# An antibody Fv against a PilZ domain-containing protein

A methionine at the end of a helix, its flexible side chain meeting both antibody chains, marked the site on the target, a PilZ domain-containing protein from Deferribacterales. All structures and binding effects described here were computed and would need experimental confirmation.

Target: MIERRQFHRFEDVPVRVRLRKENSGDYIEADMRDISIGGIKIRTDEAINIYEFYEILINFNDSAETAGITAKAKVWRIEPDTEKNNDISRFSALEFVSFEEGDRKIFTKFLAGFLMGSGTEVI

Starting Fv: VH: QVQLVQSGAEVKKPGASVKVSCKASGYIFEMYGNSWVRQAPGQGLEWMGWIFDLLNKTSYNQKLQGRVTMTTDTSTSTAYMELRSLRSDDTAVYYCARSDFSLGFAIDYWGQGTLVTVSS VL: DIVMTQSPDSLAVSLGERATINCKSSQSLLFSRNRKNVLTWYQQKPGQPPKLLIYWASFRFSGVPDRFSGSGSGTDFTLTISSLQAEDVAVYYCQSNNPSSMTFGQGTKLEIK

Predicted starting complex, target first:
């Protein structure tokens, strides 16, 4: 039986997200809504095409541009921003398809480390 | 398919040590933590400790601290638990278990268990 | 160490009726970063390893029937089976998943009345 996986989504992870369509030179800035081991939900003011693949750069906001990962992701859902204040805003859900060599381990370590910090702060 | 296969049952005398192995398959071993839980006959579950090599983190139940060592071998996808200075009340089934940080460190898969009997 | 206390120790419930199991922790299990509780529920049947039911206090694991639900926050947690089935006869455990102290409750034996 193939088990469908749903990964827990983290909302307050300090990351900078940029993405581009393959073969494009220009990156789009995105606001991260939530992130997991398996995917990311972002908000953009520019068009994102459903079922297309994007290169995603995720930089960890720990004061170093040297900390980050690159992944390939597929858009599987797009939702309009229903708030009237931003008619061009879109929410896009992307599933990570692959990571640059070594980046899955780096990304996993970052997310797990972020959560572990939360554990010590609760008490 | 995720599987955790543990080494076989052991009979030990008080004062000896036991080392239980747990071979993992069906997932990327280093991306998960490994938890060890024991259950004495007719008793509840007792957490022994947890190791997550990705974060260089190990935590032991303080009641067992000093007697237990947990290690992993990523090249063989195998977790190990060693319990020293055995006593008769260490007789139990010992489980290895996969801990998933994205599920709040919940144990989503368990090994079949290893019976360790300590008797004089 | 975090102490986890379940109540009751045993419980008998008629088929189709609601079963409620309580779990209390000696320390808050609420993580401030994601505002979720590191509290897990397991089911164990005789001769088997435990099975995961609920994680993050309230999320159902894949394949767990929707009659199982978890609730609570901080130090007080509840597992509810909305309509008891014969196959739900088991011992139920809560667990703190604070990485420094992943202590189990003592267990609650659930039987058919």
């Amino acid at each position: 039986m193939i088990e469908r996986r749903q990964f827990h989504r983290f909302e307050d992870v300090p990351v900078r997200v940029r993405l581009r369509k393959e073969n494009s030179g220009d990156y789009i800035e995105a606001d991260m809504r939530d992130i997991s081991i398996g995917g990311i939900k972002i908000r953009t003011d520019e068009a994102i095409n459903i079922y297309e693949f994007y290169e995603i750069l995720i930089n960890f906001n720990d004061s170093a541009e040297t900390a980050g990962i690159t992944a390939k992701a597929k858009v599987w859902r797009i939702e309009p921003d229903t708030e009237k204040n931003n008619d061009i805003s879109r929410f896009s859900a992307l599933e990570f398809v692959s990571f640059e060599e070594g980046d899955r381990k780096i990304f996993t370590k970052f997310l797990a480390g972020f959560l572990m910090g939360s554990g010590t702060e609760v008490i | 398919q995720v599987q955790l296969v543990q080494s076989g049952a052991e009979v030990k005398k008080p004062g000896a040590s036991v080392k239980v192995s747990c071979k993992a398959s069906g997932y990327i071993f280093e991306m998960y933590g490994n938890s060890w839980v024991r259950q004495a006959p007719g008793q509840g579950l007792e957490w022994m400790g947890w190791i997550f090599d990705l974060l260089n983190k190990t935590s032991y139940n303080q009641k067992l601290q000093g007697r237990v060592t947990m290690t992993t071998d990523t090249s063989t996808s195998t977790a190990y638990m060693e319990l020293r200075s055995l006593r008769s009340d260490d007789t139990a089934v010992y489980y290895c278990a996969r801990s998933d940080f994205s599920l709040g460190f919940a144990i989503d898969y368990w090994g079949q268990g290893t019976l360790v009997t300590v008797s004089s | 160490d975090i102490v986890m206390t379940q109540s009751p120790d045993s419980l008998a419930v008629s088929l189709g009726e609601r079963a409620t199991i309580n779990c209390k922790s000696s320390q808050s299990l609420l993580f401030s970063r994601n505002r979720k509780n590191v509290l897990t529920w397991y089911q164990q049947k005789p001769g088997q390893p435990p099975k995961l039911l609920i994680y993050w206090a309230s999320f159902r694991f894949s394949g767990v029937p929707d009659r199982f639900s978890g609730s609570g926050s901080g130090t007080d947690f509840t597992l509810t089976i909305s309509s008891l089935q014969a196959e739900d006869v088991a011992v139920y455990y809560c667990q703190s998943n604070n990485p420094s102290s992943m202590t189990f409750g003592q267990g609650t034996k659930l039987e058919i009345k």

Binder residues are labelled HC (heavy chain) or LC (light chain) and numbered sequentially along each chain; unlabelled residues belong to the target. Each mutant was built on, and compared with, the best design so far, called the incumbent.

## CDR-H3 and CDR-L1 along the helix

HC Phe101Leu shrank a CDR-H3 side chain that lay against Ile37, Thr108, Leu111 and Ala112. Incorporating it was predicted to reduce affinity. The pose shifted, and leucine reached only Ala112 and Leu115, suggesting that it could not fill the hydrophobic patch covered by the ring.

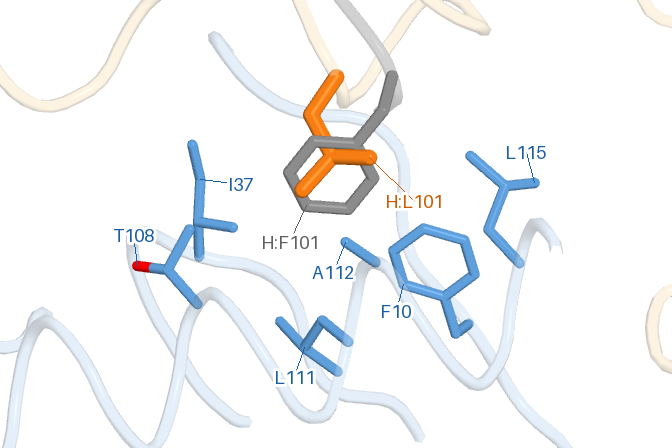
HC Phe101Leu near Ile37, Thr108, Leu111, Ala112 and Leu115, with the old side chain gray, the new one orange and target residues blue. Only one of the repeated predictions is pictured each time, with dashes for its possible hydrogen bonds; the text goes by what most predictions agree on, which may be fewer bonds.

The next mutant combined HC Phe105Pro, LC Ser28Gly and LC Arg33Tyr. The phenylalanine had contacted Leu115 and Met116, the arginine Phe114 and Ser118, and the serine had grazed Ile123. The result was a predicted affinity loss. No reliable pose emerged, leaving the cause unassigned.

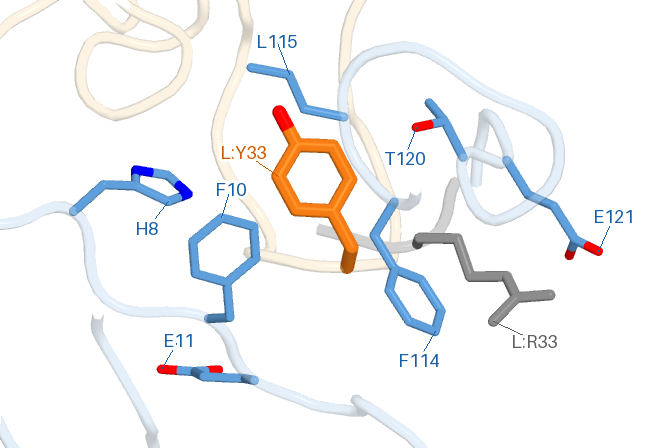
LC Arg33Tyr with target residues including Phe114, Leu115 and Glu121.

HC Phe105Trp enlarged the ring on Leu115 and Met116, accompanied by LC Leu29Ile, at a position without steady contact, and LC Ser32Gly, at one that brushed Ser118. Against the incumbent, predicted binding was a tie, and the mutations were not kept. In a shifted pose, tryptophan held only Met116, while new hydrogen bonds joined the backbones of LC Arg33 and Leu115 and linked LC Tyr55 to His8. Gains and losses may have cancelled.

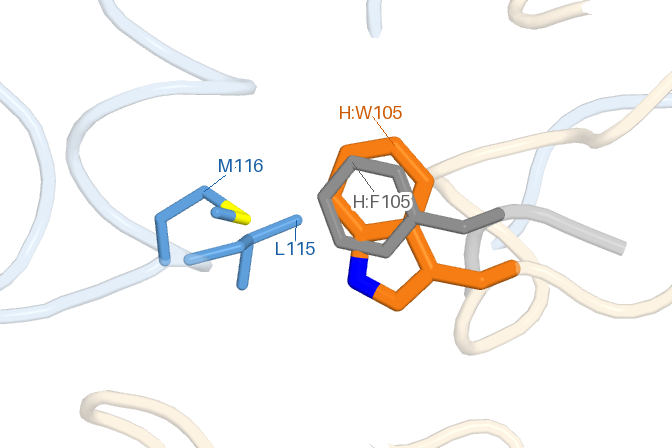
HC Phe105Trp beside Leu115 and Met116.

LC Arg33Thr shortened the side chain resting on Phe114 and Ser118. Our model suggested no effect on recognition, so arginine stayed. Threonine retained both contacts, implying that this pose did not require a positive charge there.

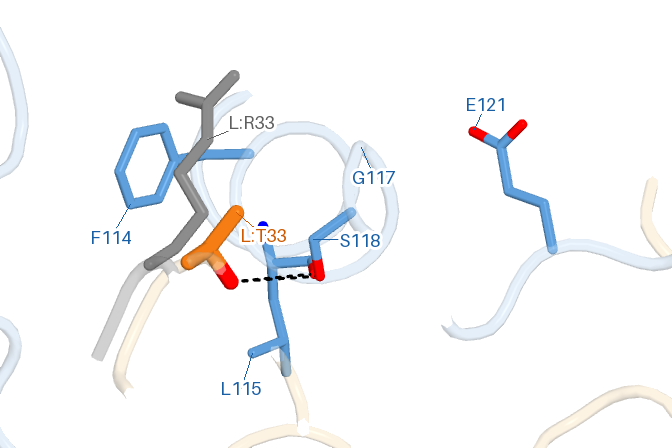
LC Arg33Thr near Phe114, Leu115 and Ser118.

## CDR-H1 and CDR-H2 along the helix

HC Phe52Ile replaced a CDR-H2 ring that sat on Ala112. Incorporating it was expected to lower affinity. Isoleucine made no steady contact, and the pose moved, bringing CDR-L1 against Ile123. The shorter side chain probably could not reach the small alanine.

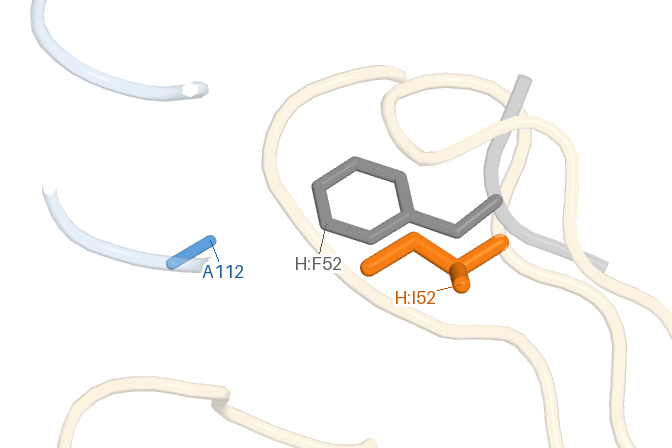
HC Phe52Ile beside Ala112.

HC Leu54Asn, HC Ser102Lys and LC Leu29Phe came together. HC Leu54 had lain along Lys105, Thr108 and Lys109, the serine had skimmed Phe7 and His8, and LC Leu29 had no stable partner. The mutant showed a large predicted affinity loss and could not be placed with confidence. Lost nonpolar packing or an added positive charge near a basic surface could have contributed.

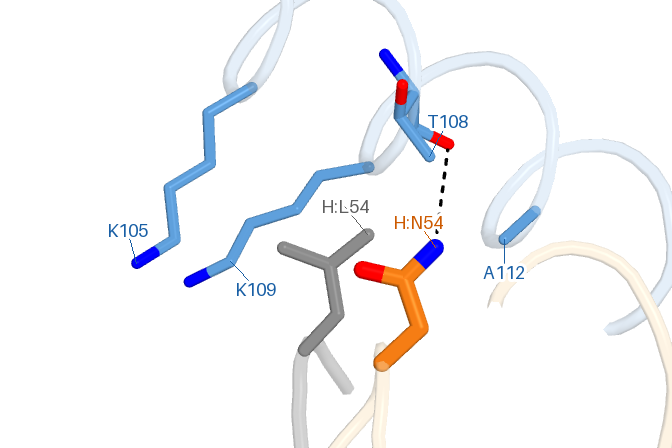
HC Leu54Asn with Lys105, Thr108, Lys109 and Ala112.

HC Met31Asp changed a CDR-H1 residue touching Lys105 and Thr108. With it came LC Tyr55Asn, at a framework position grazing Gln6, and LC Pro99Asn, at a CDR-L3 contact with Met116. Predicted binding favored the mutant, which replaced the starting design as incumbent. The pose shifted, and aspartate formed a salt bridge with Arg104 while retaining Thr108. Neither asparagine made firm contact, but LC Arg33 gained a hydrogen bond to the Phe114 backbone. Charge pairing was a plausible contributor, although no mutation was tested alone.

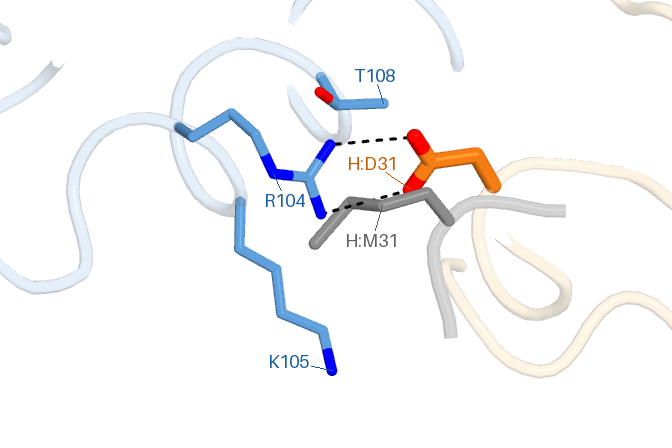
HC Met31Asp near Arg104, Lys105 and Thr108.

HC Leu55Tyr altered a CDR-H2 residue that now covered Ala112, Gly113 and Met116. Our model suggested that it severely hindered recognition. No dependable pose was obtained. Alanine and glycine allow a close approach to a helix, which may have left too little room for tyrosine.

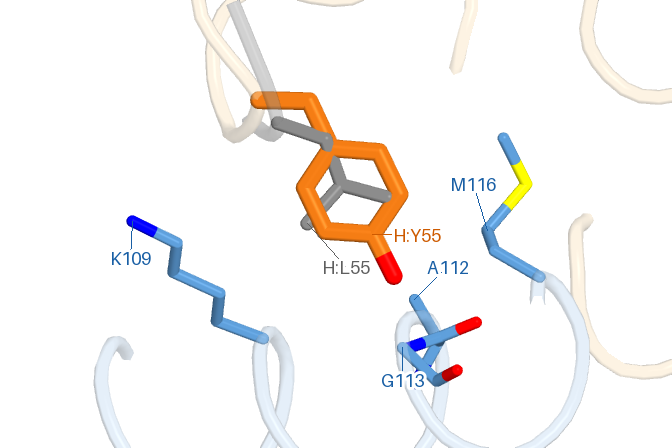
HC Leu55Tyr with Lys109, Ala112, Gly113 and Met116.

HC Leu55Tyr was then combined with HC Ile28Asp and HC Lys57Ile, at positions in marginal contact with Arg104 and Met116, respectively. Incorporating all three was predicted to reduce affinity sharply. The pose was again uncertain, and the tyrosine, damaging by itself, was the likeliest cause.

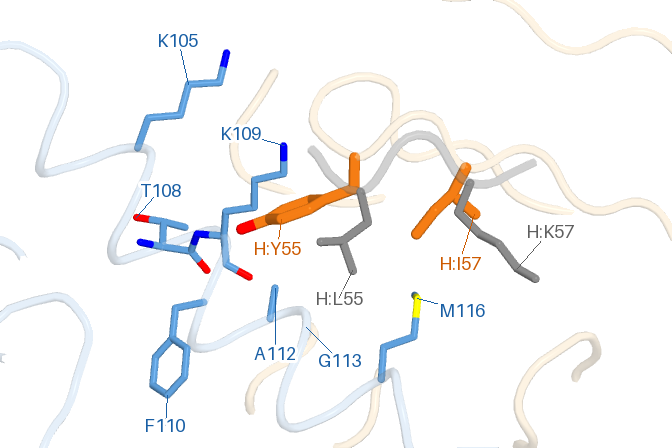
HC Leu55Tyr and HC Lys57Ile, laid onto the earlier design's pose, near Lys109, Ala112, Gly113 and Met116.

## The target's N-terminal loop

HC Ser102Thr added a methyl group to a CDR-H3 residue now resting against Phe10. This gave a predicted affinity gain, and the mutant became the incumbent. Threonine stayed on Phe10, LC Asn99 gained contact with Met116, and LC Trp56 lost Leu115. The methyl may have fitted the aromatic surface more snugly.

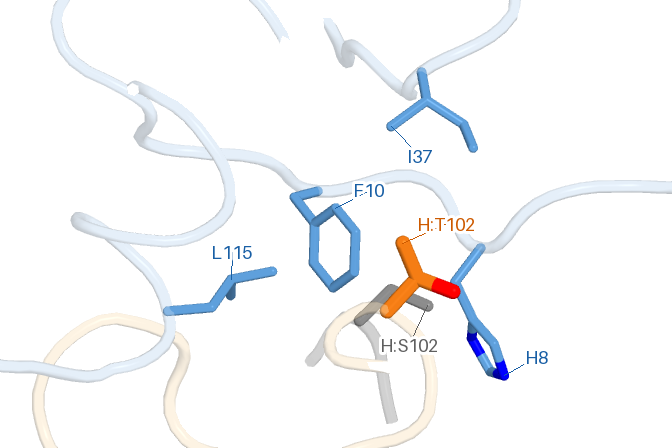
HC Ser102Thr among His8, Phe10, Ile37 and Leu115.

LC Phe59Tyr added a hydroxyl to the CDR-L2 ring touching His8. Mutant and incumbent were level in predicted binding, and phenylalanine was retained. Tyrosine made the same contact, its hydroxyl apparently adding little.

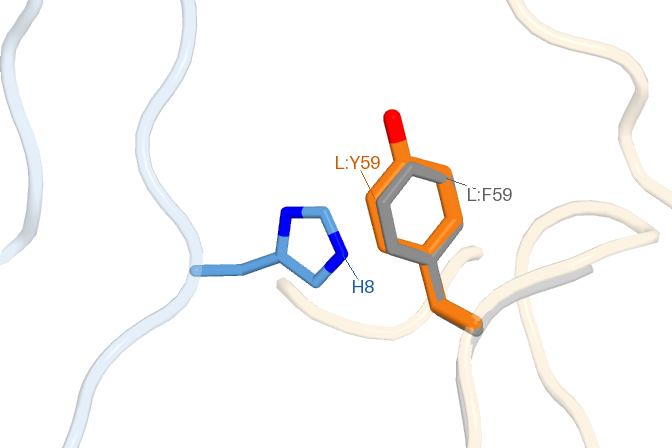
LC Phe59Tyr beside His8.

Another mutant joined HC Arg98Glu, LC Arg33Leu and LC Phe59Leu. HC Arg98 had sat near the like-charged Arg5, and LC Phe59 on His8. LC Arg33 had contacted Phe114 and Gly117, hydrogen-bonded to the Phe114 backbone and paired with Glu121. The outcome was a large predicted affinity loss. In a shifted pose, the glutamate found no steady partner, LC Leu33 lay on Phe114 and Leu115 without polar bonds, and LC Leu59 scarcely reached His8. These losses probably outweighed any relief of charge repulsion.

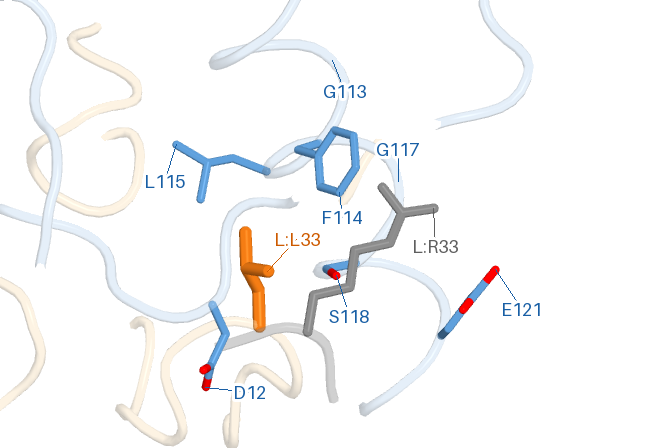
LC Arg33Leu near Phe114, Leu115, Gly117 and Glu121.

## The CDR3 loops at the centre

HC Phe105Met exchanged the ring on Met116 for a flexible chain. Our model suggested unchanged recognition, and the incumbent stood. Methionine preserved the contact, so an aromatic ring appeared dispensable here.

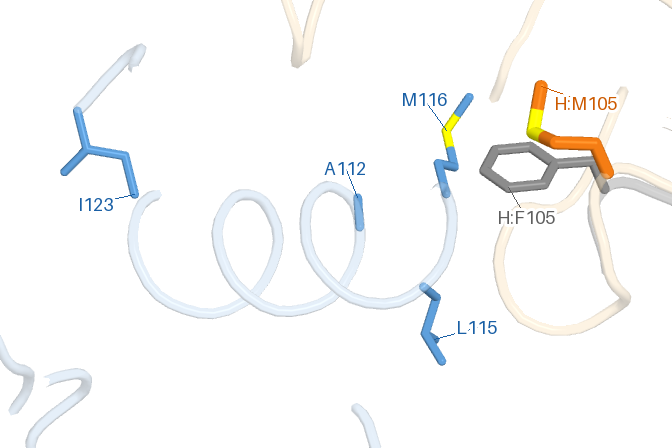
HC Phe105Met near Ala112, Leu115, Met116 and Ile123.

LC Ser100Gly removed a CDR-L3 side chain with no steady target contact. Incorporating it was predicted to boost affinity, and it was carried forward. Glycine made no contact either, but HC Phe101 gained Met116, while HC Asp31 lost Thr108 and LC Asn99 lost Met116. The contacts did not clearly explain the gain; greater backbone freedom may have acted indirectly.

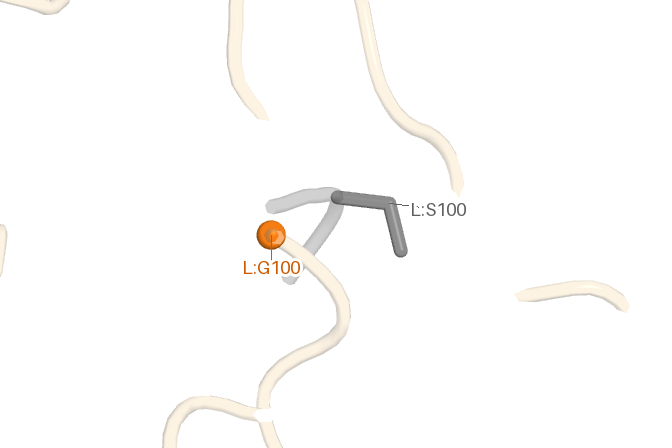
LC Ser100Gly, with no target residue close enough to be drawn.

HC Phe101Tyr placed a hydroxyl on the ring surrounded by Ile37, Thr108, Leu111, Ala112, Leu115 and Met116. Predicted binding favored the incumbent by a wide margin. Tyrosine lost Ile37 and Met116, probably because this largely nonpolar patch accommodated the extra polar group poorly.

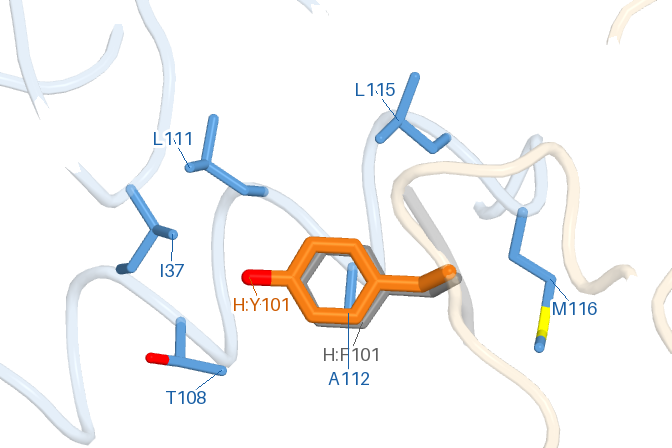
HC Phe101Tyr among Ile37, Thr108, Leu111, Ala112, Leu115 and Met116.

HC Phe105Ile put a β-branched residue in place of the ring contacting Met116. Our model suggested that it greatly impaired recognition. Isoleucine kept Met116 and added Ile123, so its contacts did not account for the loss. Because methionine was tolerated, branching close to the backbone may have strained the loop.

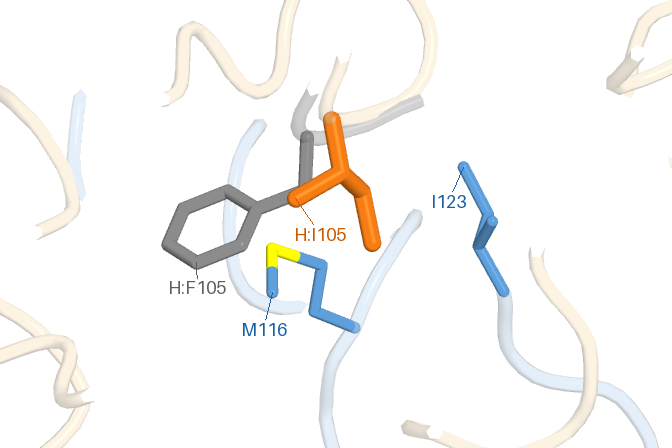
HC Phe105Ile beside Met116 and Ile123.

## The flanks of the site

HC Leu54Glu, LC Arg35Asn and LC Trp56Tyr were introduced together. The leucine had lain on Lys105, Thr108 and Lys109, the arginine had formed a salt bridge with Asp12, and the tryptophan had covered His8 and Phe10. Incorporating them was predicted to reduce affinity. Glutamate only brushed the lysines and asparagine lost the salt bridge, whereas tyrosine kept both ring contacts. The lysines seemed to serve HC position 54 as a nonpolar surface through their aliphatic stems, though the individual effects were not separated.

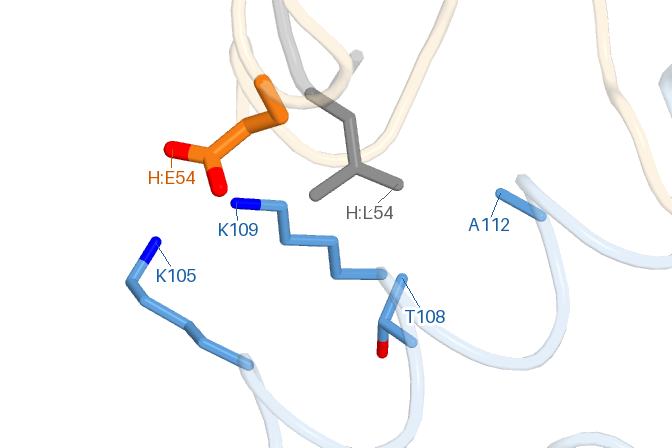
HC Leu54Glu near Lys105, Thr108, Lys109 and Ala112.

## The whole interface

The best design carried HC Met31Asp, HC Ser102Thr, LC Tyr55Asn, LC Pro99Asn and LC Ser100Gly. Its predicted binding was far better than that of the starting Fv, and its interface was modelled with confidence.

Final Fv: VH: QVQLVQSGAEVKKPGASVKVSCKASGYIFEDYGNSWVRQAPGQGLEWMGWIFDLLNKTSYNQKLQGRVTMTTDTSTSTAYMELRSLRSDDTAVYYCARSDFTLGFAIDYWGQGTLVTVSS VL: DIVMTQSPDSLAVSLGERATINCKSSQSLLFSRNRKNVLTWYQQKPGQPPKLLINWASFRFSGVPDRFSGSGSGTDFTLTISSLQAEDVAVYYCQSNNNGSMTFGQGTKLEIK

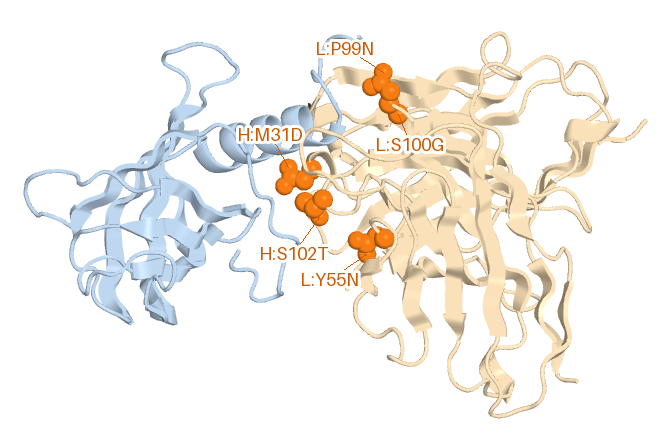
The final complex, with the target pale blue, the binder pale orange and side chains that differ from the start as orange spheres.

The predictions favored closely fitted nonpolar side chains along the helix from Thr108 to Met116. Phenylalanine was preferred at HC 101, where it also reached Ile37, and at HC 52, with leucine at HC 55 and, less certainly, HC 54. Around Met116, beside HC Trp50, HC 105 accepted phenylalanine or methionine. Threonine at HC 102 suited Phe10, aromatic rings at LC 56 and 59 covered His8, and glycine was favored at LC 100.

At the edges, the favored design set HC Glu30 and HC Asp31 against Lys105 and Arg104, LC Arg35 against Asp12, and LC Arg33 against the Phe114 backbone, although no single mutation established the value of these polar contacts. The predictions argued against leucine or tyrosine at HC 101, isoleucine at HC 52 or 105, and tyrosine at HC 55. On the weaker evidence of combined mutations, they also disfavored proline at HC 105 and polar residues at HC 54.